# An Antibody Fv on a Bacterial Enzyme: A Residue-by-Residue Walk-Through

The target is a putative gamma-glutamylcyclotransferase from Bacteria, and the chain used here may be only one domain of it. Enzymes of this family release 5-oxoproline from gamma-glutamyl compounds.

Target sequence: MELLFVYGTLREPAIQKKIFGRIIPGSPGVLHGYKISSKEFTDGIYPVIFPQEMDIVKGMVLEVTSSELSNCDEYEGDGYTRFKVTLESGKTAWVYTDVAFG

The binder is an antibody Fv, with a heavy chain (HC) and a light chain (LC). Residues are numbered sequentially along each chain, not by an antibody scheme.

Starting binder: VH: QVQLVQSGAELKKPGASVKLSCKASGYTLRRNFFSWVKQATGQGLEWIGEIIPFAGRIYYNEKFKGRATLTADKSTSTAYMELRSLRSEDSAVYFCARQGRYLALAIWGTGTTVTVSS VL: DIQMTQSPSSLSASVGDRVTITCKASDHIYKFLAWYQQKPGQAPRLLISGASILHTGVPSRFSGSGTGKDYTLTISSLQPEDFATYYCQQGYSDTSTFGGGTKVEIK

Predicted starting complex, target first:
């Protein structure tokens, strides 16, 4: 099982149903040292995070299988990459951001 | 820039089948959701279904279930829609489209005209 | 399935007018509402996603609002290029649905 910190559309039940085949309730999470923003991609404007020492990102922590995490990689596409972070809770989780920042 | 290149116009007789293609081209394939939308001449938009190849999920409008079959080939980034037992009311432009945020259809193909006549 | 009731079905307006188009869903769609513009002979063009999020390249005179079942597209000052047909779409349920369309014509 993997922990995934989400701050965009993967929080939405309708998206989760399509990507995971189930709705994952998740729990609240906070990521320090990052700021949420928006970036234009060819198919729309999507949230990204970037390092910003005095800021935080509020989101949701999902417990996902390795297969579900692989589906998330496909869903986010090659414009995003994931890396591990330590949340305010002390838990280690994956998070997606713009490939240019990761 | 991502483009959806659709197959050419089709002229069919009632009772035949048609298989339409929609190829995603460009440097990046973000979100491999393909949706199909019908528009008969002078009419509104009608959602046919969608395929999510990487998740193994396909959804159909009940009106087309049993007659429409959605497939995809990940290696060529191509989605297909087969519509069987064609009738005159199937004469329409058929669009493919890809989802963006909130499952909105962010990128559209130019459409394939299907004409069904005796 | 979630039905989308779009109104009006057509309207006539002058350049500079404020235009409002509404969509009502038969069930809650939680901001999974998109607006499209379509001109004759063309594919639809996405204007608004997530009920209120302006799509890339769409002029700021277009705006969307709404929650629950009731959603609105507004054109603050109609321009000549805005005469077209507009559609809403819900993407919340497994089976997506479009509104019936609103044809915006020159008065």
């Amino acid at each position: 099982m993997e922990l995934l910190f989400v701050y965009g559309t993967l929080r939405e039940p309708a998206i989760q149903k399509k990507i995971f085949g189930r709705i994952i309730p998740g729990s609240p999470g906070v990521l320090h040292g990052y700021k949420i923003s928006s970036k234009e991609f060819t198919d729309g404007i999507y949230p990204v995070i970037f390092p910003q020492e005095m800021d935080i990102v509020k989101g949701m922590v999902l417990e996902v299988t390795s297969s579900e995490l692989s589906n998330c990689d496909e869903y986010e596409g090659d414009g995003y990459t994931r890396f591990k972070v330590t949340l305010e809770s002390g838990k280690t989780a994956w998070v997606y951001t713009d490939v240019a920042f990761g | 820039q991502v483009q959806l290149v659709q197959s050419g116009a089709e002229l069919k007789k009632p009772g035949a089948s048609v298989k339409l293609s929609c190829k995603a081209s460009g440097y990046t394939l973000r979100r491999n959701f393909f949706s199909w939308v019908k528009q008969a001449t002078g009419q509104g938009l009608e959602w046919i279904g969608e395929i999510i190849p990487f998740a193994g999920r396909i959804y159909y409008n009940e009106k087309f279930k049993g007659r429409a079959t959605l497939t995809a080939d990940k290696s060529t980034s191509t989605a297909y829609m087969e519509l069987r037992s064609l009738r005159s009311e199937d004469s329409a432009v058929y669009f493919c489209a890809r989802q963006g945020r909130y499952l909105a259809l962010a990128i559209w193909g130019t459409g394939t005209t299907v004409t069904v006549s005796s | 399935d979630i039905q989308m009731t779009q109104s009006p079905s057509s309207l006539s307006a002058s350049v500079g007018d404020r235009v409002t188009i509404t969509c009502k869903a038969s069930d809650h769609i939680y901001k999974f509402l998109a607006w499209y513009q379509q001109k004759p002979g063309q594919a639809p063009r996405l204007l608004i996603s997530g009920a209120s999020i302006l799509h890339t390249g769409v002029p700021s005179r277009f705006s969307g609002s709404g929650t629950g079942k009731d959603y609105t597209l507004t054109i603050s000052s109609l321009q000549p290029e805005d005469f077209a047909t507009y559609y809403c779409q819900q993407g919340y349920s497994d089976t997506s649905t479009f509104g019936g369309g609103t044809k915006v014509e020159i008065k």

The site mixes helices, strands and loops. Target K17 and K18 supply positive charge, while target E12, E40, D43, E74, E76 and D78 supply negative charge. Between them lie greasier or aromatic patches: A14 and I15, I19 and F20, and Y46 with Y75. In the starting model, the HC covers most of this surface, and the LC reaches E12, A14, I15, K17 and E40.

Every structure here is computed, and every binding verdict is a prediction drawn from how favorable a modeled interface looks, not a measurement. Each mutant is compared with the reference, meaning the best design so far.

## 1. HC Q99→L with HC R101→Y

Both edits fall in CDR-H3. In the reference, HC Q99 only grazes target D43. HC R101 lies against target I45 and Y46, its side chain hydrogen-bonds to the backbone of I45, and its own backbone hydrogen-bonds to Y46.

If this pair is tested, it should come out ahead of the reference, so both edits are carried forward. HC L99 still only grazes D43. HC Y101 keeps the backbone bond to Y46 and now rests on target T9, Y46 and P47. An aromatic ring probably suits this patch, though the two edits are not separated.

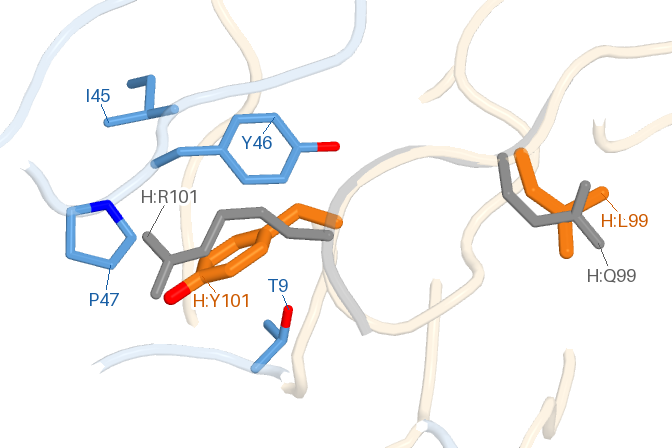
HC R101→Y, with Q99→L, near target T9, I45, Y46 and P47; old side chains are gray, new ones orange and target residues blue. Throughout, dashed lines are the polar contacts of just the one model drawn; the text follows the consensus of the predictions, so the two can differ.

## 2. HC R57→M with HC R98→I

HC R57, in CDR-H2, lies along target K18 and hydrogen-bonds through its side chain to the backbone of K18 and F20. HC R98, in CDR-H3, has no steady contact with the target.

In simulations of the complex, this mutant is predicted to bind less favorably than the reference, which stays as it was. HC M57 only skims target K17, K18, F20 and G21, and HC I98 touches nothing steadily. Methionine cannot make the hydrogen bonds that arginine made, which likely contributes. HC R30 gains a bond to the backbone of E76, but that does not rescue the prediction.

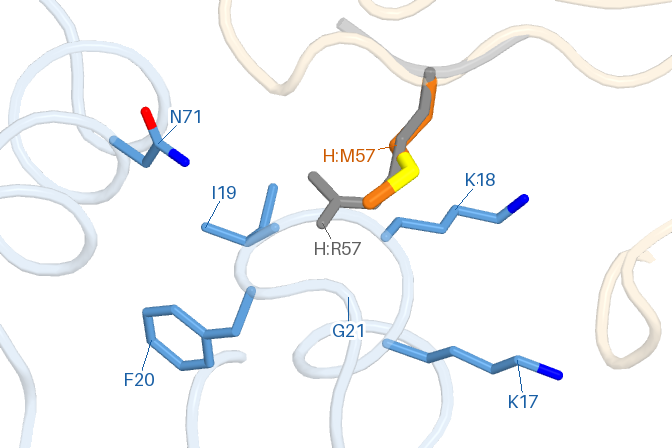
HC R57→M beside target K17, K18, I19, F20, G21 and N71.

## 3. HC Y59→I with LC T56→P

HC Y59, in CDR-H2, lightly touches target K17 and K18. LC T56, in CDR-L2, sits against target E40 and hydrogen-bonds to it.

This mutant is expected to leave the complex about as strong as before, and the reference is kept. HC I59 still brushes K18. LC P56 loses the hydrogen bond but spreads over target E40, G44 and I45. Elsewhere, HC R30 gains contact with Y80 and HC V2 loses contact with T42. Losses and gains may roughly cancel.

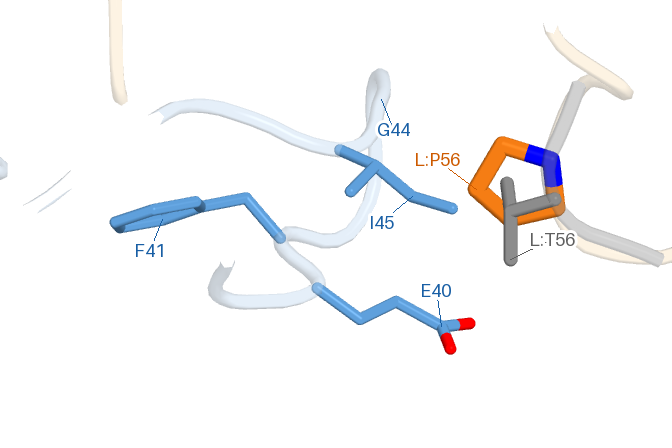
LC T56→P near target E40, F41, G44 and I45.

## 4. HC R57→M

Here the CDR-H2 edit stands alone. The reference arginine again lies on target K18 and bonds to the backbone of K18 and F20.

If R57→M is introduced, the predicted verdict for binding is impairment, and the reference does not change. HC M57 makes only glancing contact with target K17, K18, F20 and G21. With no second edit to blame, the loss of arginine's polar contacts is the likeliest reason. It also shows that this edit is enough by itself to lower the prediction.

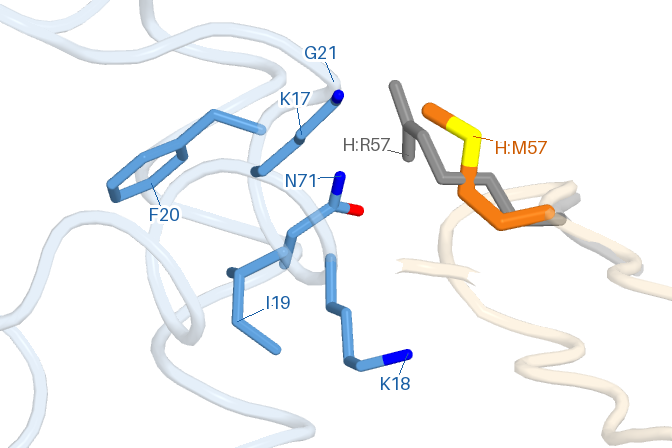
HC R57→M alone, with target K17, K18, I19, F20, G21 and N71.

## 5. HC Y102→M

HC Y102 sits in CDR-H3, next to Y101, and its side chain hydrogen-bonds to target E12.

By prediction, this mutant is annotated as affinity-enhancing, and HC M102 joins the reference. The new side chain merely grazes E12. Next door, HC Y101 gains a backbone-to-backbone hydrogen bond with target D43 and loses its contact with P47. The gain at D43 may help, but the contacts do not clearly explain why giving up the E12 bond pays off.

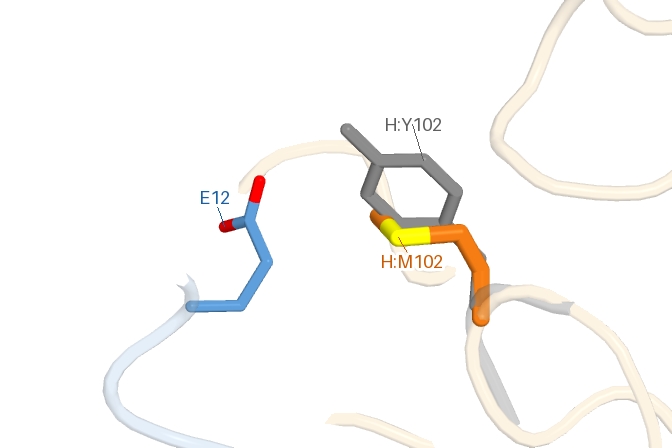
HC Y102→M near target E12.

## 6. HC Y101→N with HC I107→Y

Both positions are in CDR-H3. HC Y101 rests on target T9 and Y46, and its backbone bonds to D43 and Y46. HC I107 lightly touches target T42.

If tested, this pair should come out far behind the reference, which stays in place. HC N101 contacts only Y46 and loses both backbone bonds. HC Y107 gains contact with D43 and side-chain bonds to the backbone of T42 and D43. Other contacts vanish, including the HC R30 salt bridge with D78. Asparagine is small and not aromatic, so it may cover the T9 and Y46 patch poorly, but the pair leaves the blame unassigned.

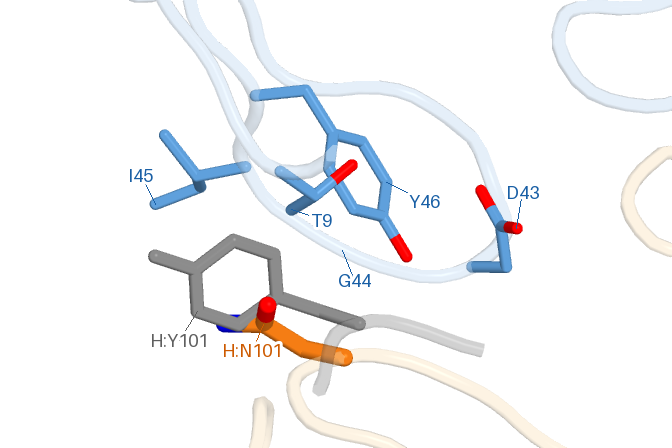
HC Y101→N near target T9, D43, G44, I45 and Y46.

## 7. HC R31→N with HC I52→E

HC R31, in CDR-H1, just reaches target E74. HC I52, in CDR-H2, lies against target K18.

In simulations of the complex, this mutant is predicted to bind far less favorably than the reference, so neither edit is kept. The model does not place either new side chain with confidence. The contacts therefore cannot say why the prediction falls so far, or which edit matters more.

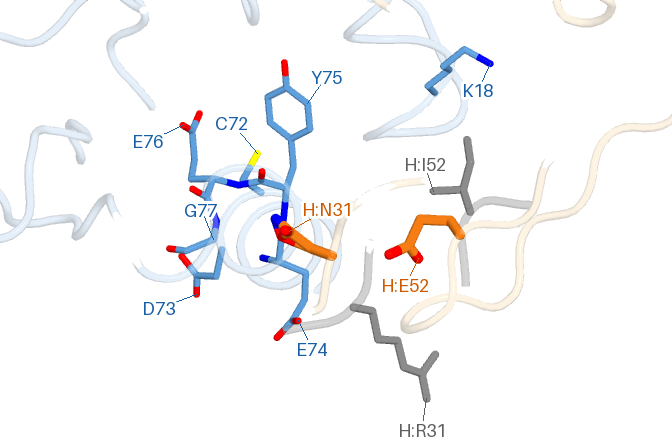
HC R31→N and I52→E around target K18, C72, D73, E74, Y75, E76 and G77.

## 8. HC F33→S

HC F33, in CDR-H1, lays its aromatic side chain against target I19 and Y75.

This edit is expected to weaken the complex with the target, and the reference keeps its phenylalanine. HC S33 makes no steady contact with the target. HC L103 picks up contact with A14, which is not enough to compensate in the prediction. Serine is small and polar, so it probably cannot replace the greasy cover over I19 and Y75.

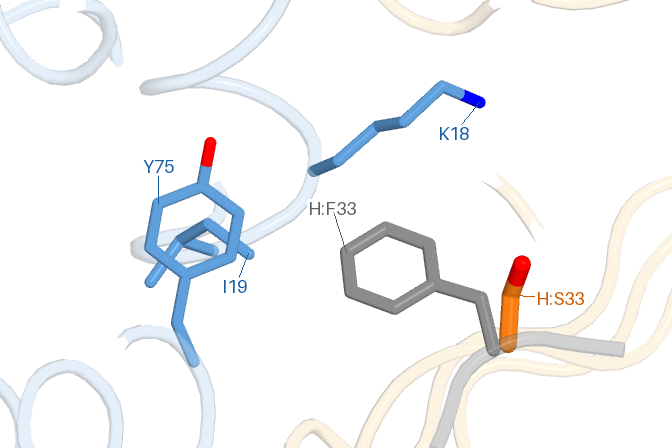
HC F33→S near target K18, I19 and Y75.

## 9. HC E50→D with HC R98→I

HC E50, in CDR-H2, forms a salt bridge with target K18. HC R98, in CDR-H3, still has no steady partner on the target.

If this pair is introduced, the predicted verdict for binding is improvement, and both edits enter the reference. HC D50 keeps the salt bridge, and HC I98 remains without steady contact. Around them, HC R30 trades its salt bridge with D78 for one with D43 and settles on Y46, while HC R31 gains a hydrogen bond to Y46. HC R57 loses its contacts with K18. The rearranged arginines may account for the gain, but neither edit can claim it alone.

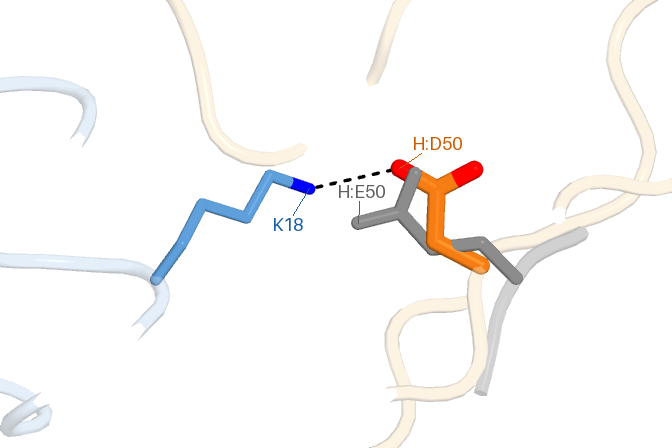
HC E50→D opposite target K18.

## 10. HC R30→Y with HC Y101→I

HC R30, in CDR-H1, now contacts target F41 and Y46, forms a salt bridge with D43 and bonds to the backbone of E76. HC Y101, in CDR-H3, covers T9 and Y46, with backbone bonds to D43 and Y46.

This mutant is annotated, as a prediction, as strongly affinity-lowering, and the reference stands. HC Y30 only brushes target E74. HC I101 keeps T9, Y46 and the backbone bond to Y46, but loses the one to D43. Tyrosine has no positive charge to pair with D43, a likely part of the loss. The share due to I101 is unknown.

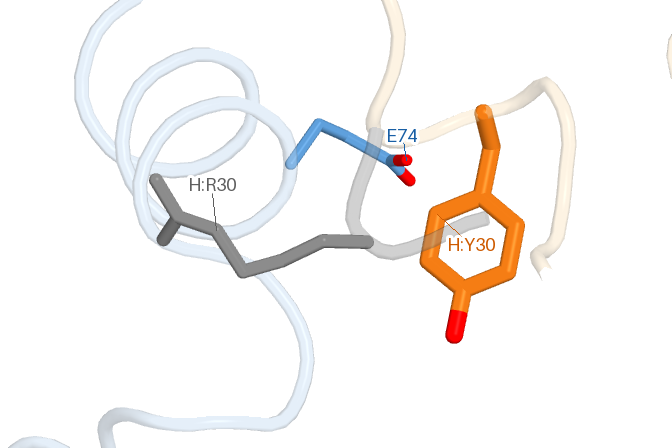
HC R30→Y near target E74, with the old binder laid onto the new pose.

## 11. HC Y27→D with HC A106→D

HC Y27, in CDR-H1, sits on target T42 and hydrogen-bonds to it. HC A106, in CDR-H3, rests against target D43.

If tested, this pair should come out far behind the reference, which is unchanged. HC D27 has no steady contact, and HC D106 places a negative charge close to the negative D43. HC R30 also loses F41, Y46 and the backbone of E76, while HC R31 gains a salt bridge with E74. Repulsion at D43 is a plausible cause, alongside the lost tyrosine contacts.

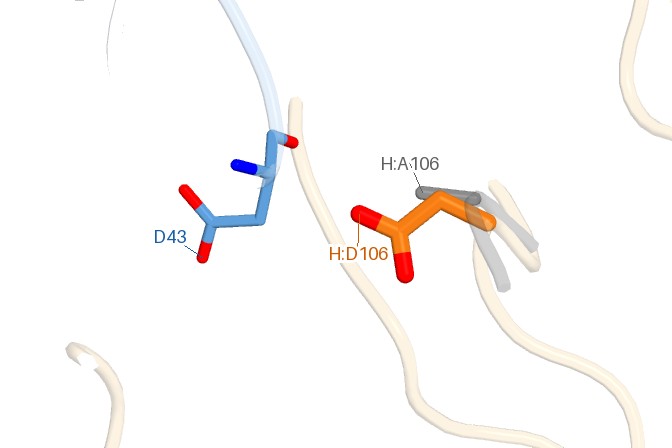
HC A106→D near target D43.

## 12. HC D50→E with HC Y101→W

HC D50 holds its salt bridge with target K18. HC Y101 covers T9 and Y46 and makes backbone bonds to D43 and Y46.

In simulations of the complex, this mutant is predicted to bind far less favorably than the reference, so both positions stay as they were. HC E50 retains the salt bridge. HC W101 still covers T9 and Y46 and bonds to Y46, but the D43 bond is gone. HC R30, R31 and Y59 each lose a hydrogen bond, to E76, Y46 and K17 respectively. Tryptophan's extra bulk may disturb the fit, though the contacts do not fully explain so large a drop.

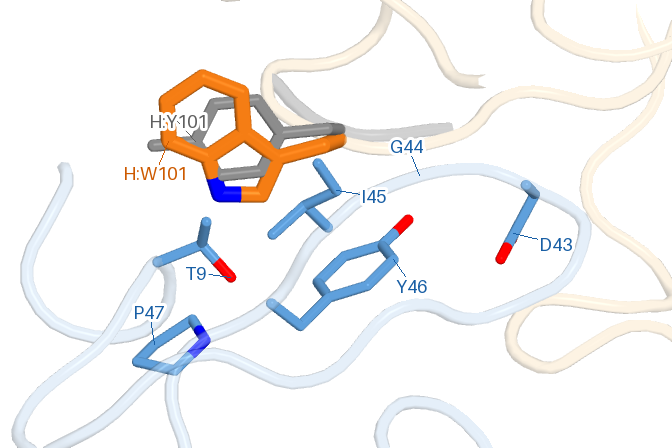
HC Y101→W near target T9, D43, G44, I45, Y46 and P47.

## 13. HC R30→M

This edit tests CDR-H1 position 30 alone. The reference arginine contacts target F41 and Y46, pairs with D43 and bonds to the backbone of E76.

The edit is expected to weaken the complex with the target, and HC R30 is retained. HC M30 touches only D43. HC R31 also loses its salt bridge with D43 and its hydrogen bond to Y46. Methionine is uncharged, so it likely cannot replace arginine's pairing with the acidic D43.

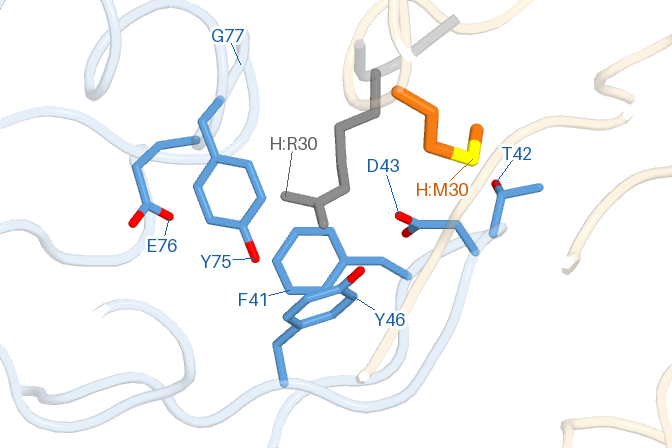
HC R30→M near target F41, T42, D43, Y46, Y75, E76 and G77.

## 14. HC D50→N with LC T56→V

HC D50 pairs with target K18. LC T56 touches target E40 and hydrogen-bonds to it.

If this pair is introduced, the predicted verdict for binding is impairment, and the reference holds. HC N50 has no steady contact, and LC V56 still touches E40 but without the hydrogen bond. HC R57 regains contact with K18, while HC Y59 loses its bond to the backbone of K17. Asparagine lacks the negative charge that matches K18, a probable factor, but the LC edit may contribute too.

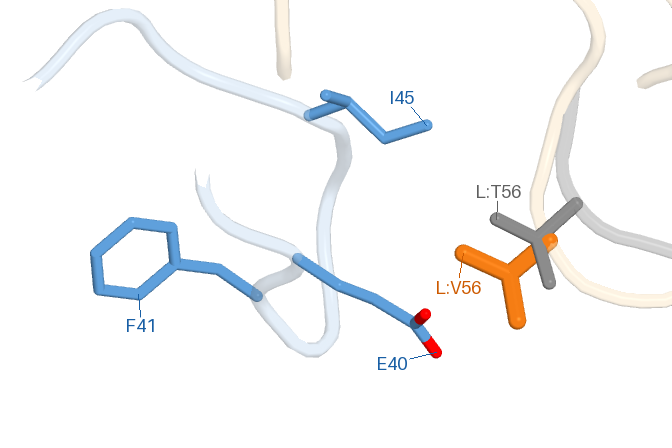
LC T56→V near target E40, F41 and I45.

## 15. HC A106→S with LC F32→D

HC A106 rests against target D43. LC F32, in CDR-L1, covers target E12, A14 and I15.

By prediction, this mutant is annotated as affinity-lowering, and neither edit is adopted. HC S106 only grazes D43, and LC D32 keeps A14 alone. The HC D50 salt bridge with K18 also disappears, despite a few new contacts elsewhere. A charged aspartate is probably a poor substitute for phenylalanine over A14 and I15, but the pair cannot be split.

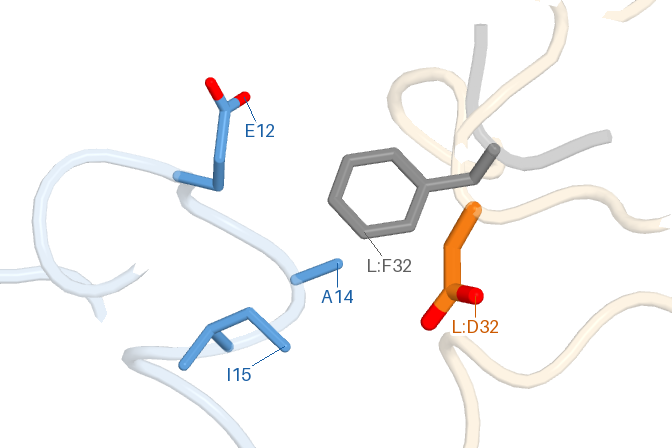
LC F32→D near target E12, A14 and I15.

## The best design

The overall best is the reference left standing. It carries five HC edits: E50→D, R98→I, Q99→L, R101→Y and Y102→M. It is predicted to bind far better than the starting design.

Final binder: VH: QVQLVQSGAELKKPGASVKLSCKASGYTLRRNFFSWVKQATGQGLEWIGDIIPFAGRIYYNEKFKGRATLTADKSTSTAYMELRSLRSEDSAVYFCAILGYMLALAIWGTGTTVTVSS VL: DIQMTQSPSSLSASVGDRVTITCKASDHIYKFLAWYQQKPGQAPRLLISGASILHTGVPSRFSGSGTGKDYTLTISSLQPEDFATYYCQQGYSDTSTFGGGTKVEIK

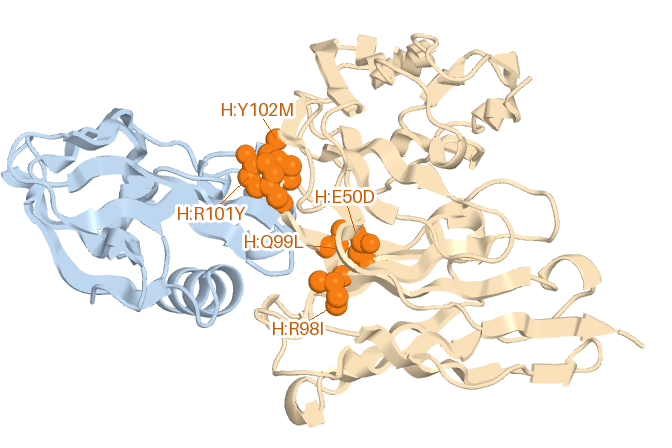
The whole final complex, with the target in pale blue, the binder in pale orange and the side chains that differ from the start as orange spheres.

## What this target wants from a binder

The predictions favor matching charge first. Opposite target K18, HC 50 should be acidic: aspartate and glutamate both keep the salt bridge, and the uncharged asparagine falls behind, though alongside another edit. Near target D43, HC 30 should stay arginine, since methionine alone lowers the prediction. HC 31 probably wants arginine too, but it is tested only in a pair.

Next comes aromatic and greasy cover. HC 33 needs a large side chain such as phenylalanine over I19 and Y75, as serine alone shows. HC 101 favors tyrosine beside T9 and Y46: asparagine, isoleucine and tryptophan all appear in weaker mutants, always with a partner edit. LC 32 appears to want phenylalanine over A14 and I15, with the same caveat.

HC 57 favors arginine, which reaches the backbone of F20. At HC 102, methionine is preferred to tyrosine for reasons the contacts leave open. LC 56 looks more tolerant, with proline about level in a paired mutant.

What to avoid is acid beside D43, small or polar replacements on the greasy patches, and loss of the arginines at HC 30 and 57. HC 106 seems best left as a small alanine, although neither aspartate nor serine is tested there alone.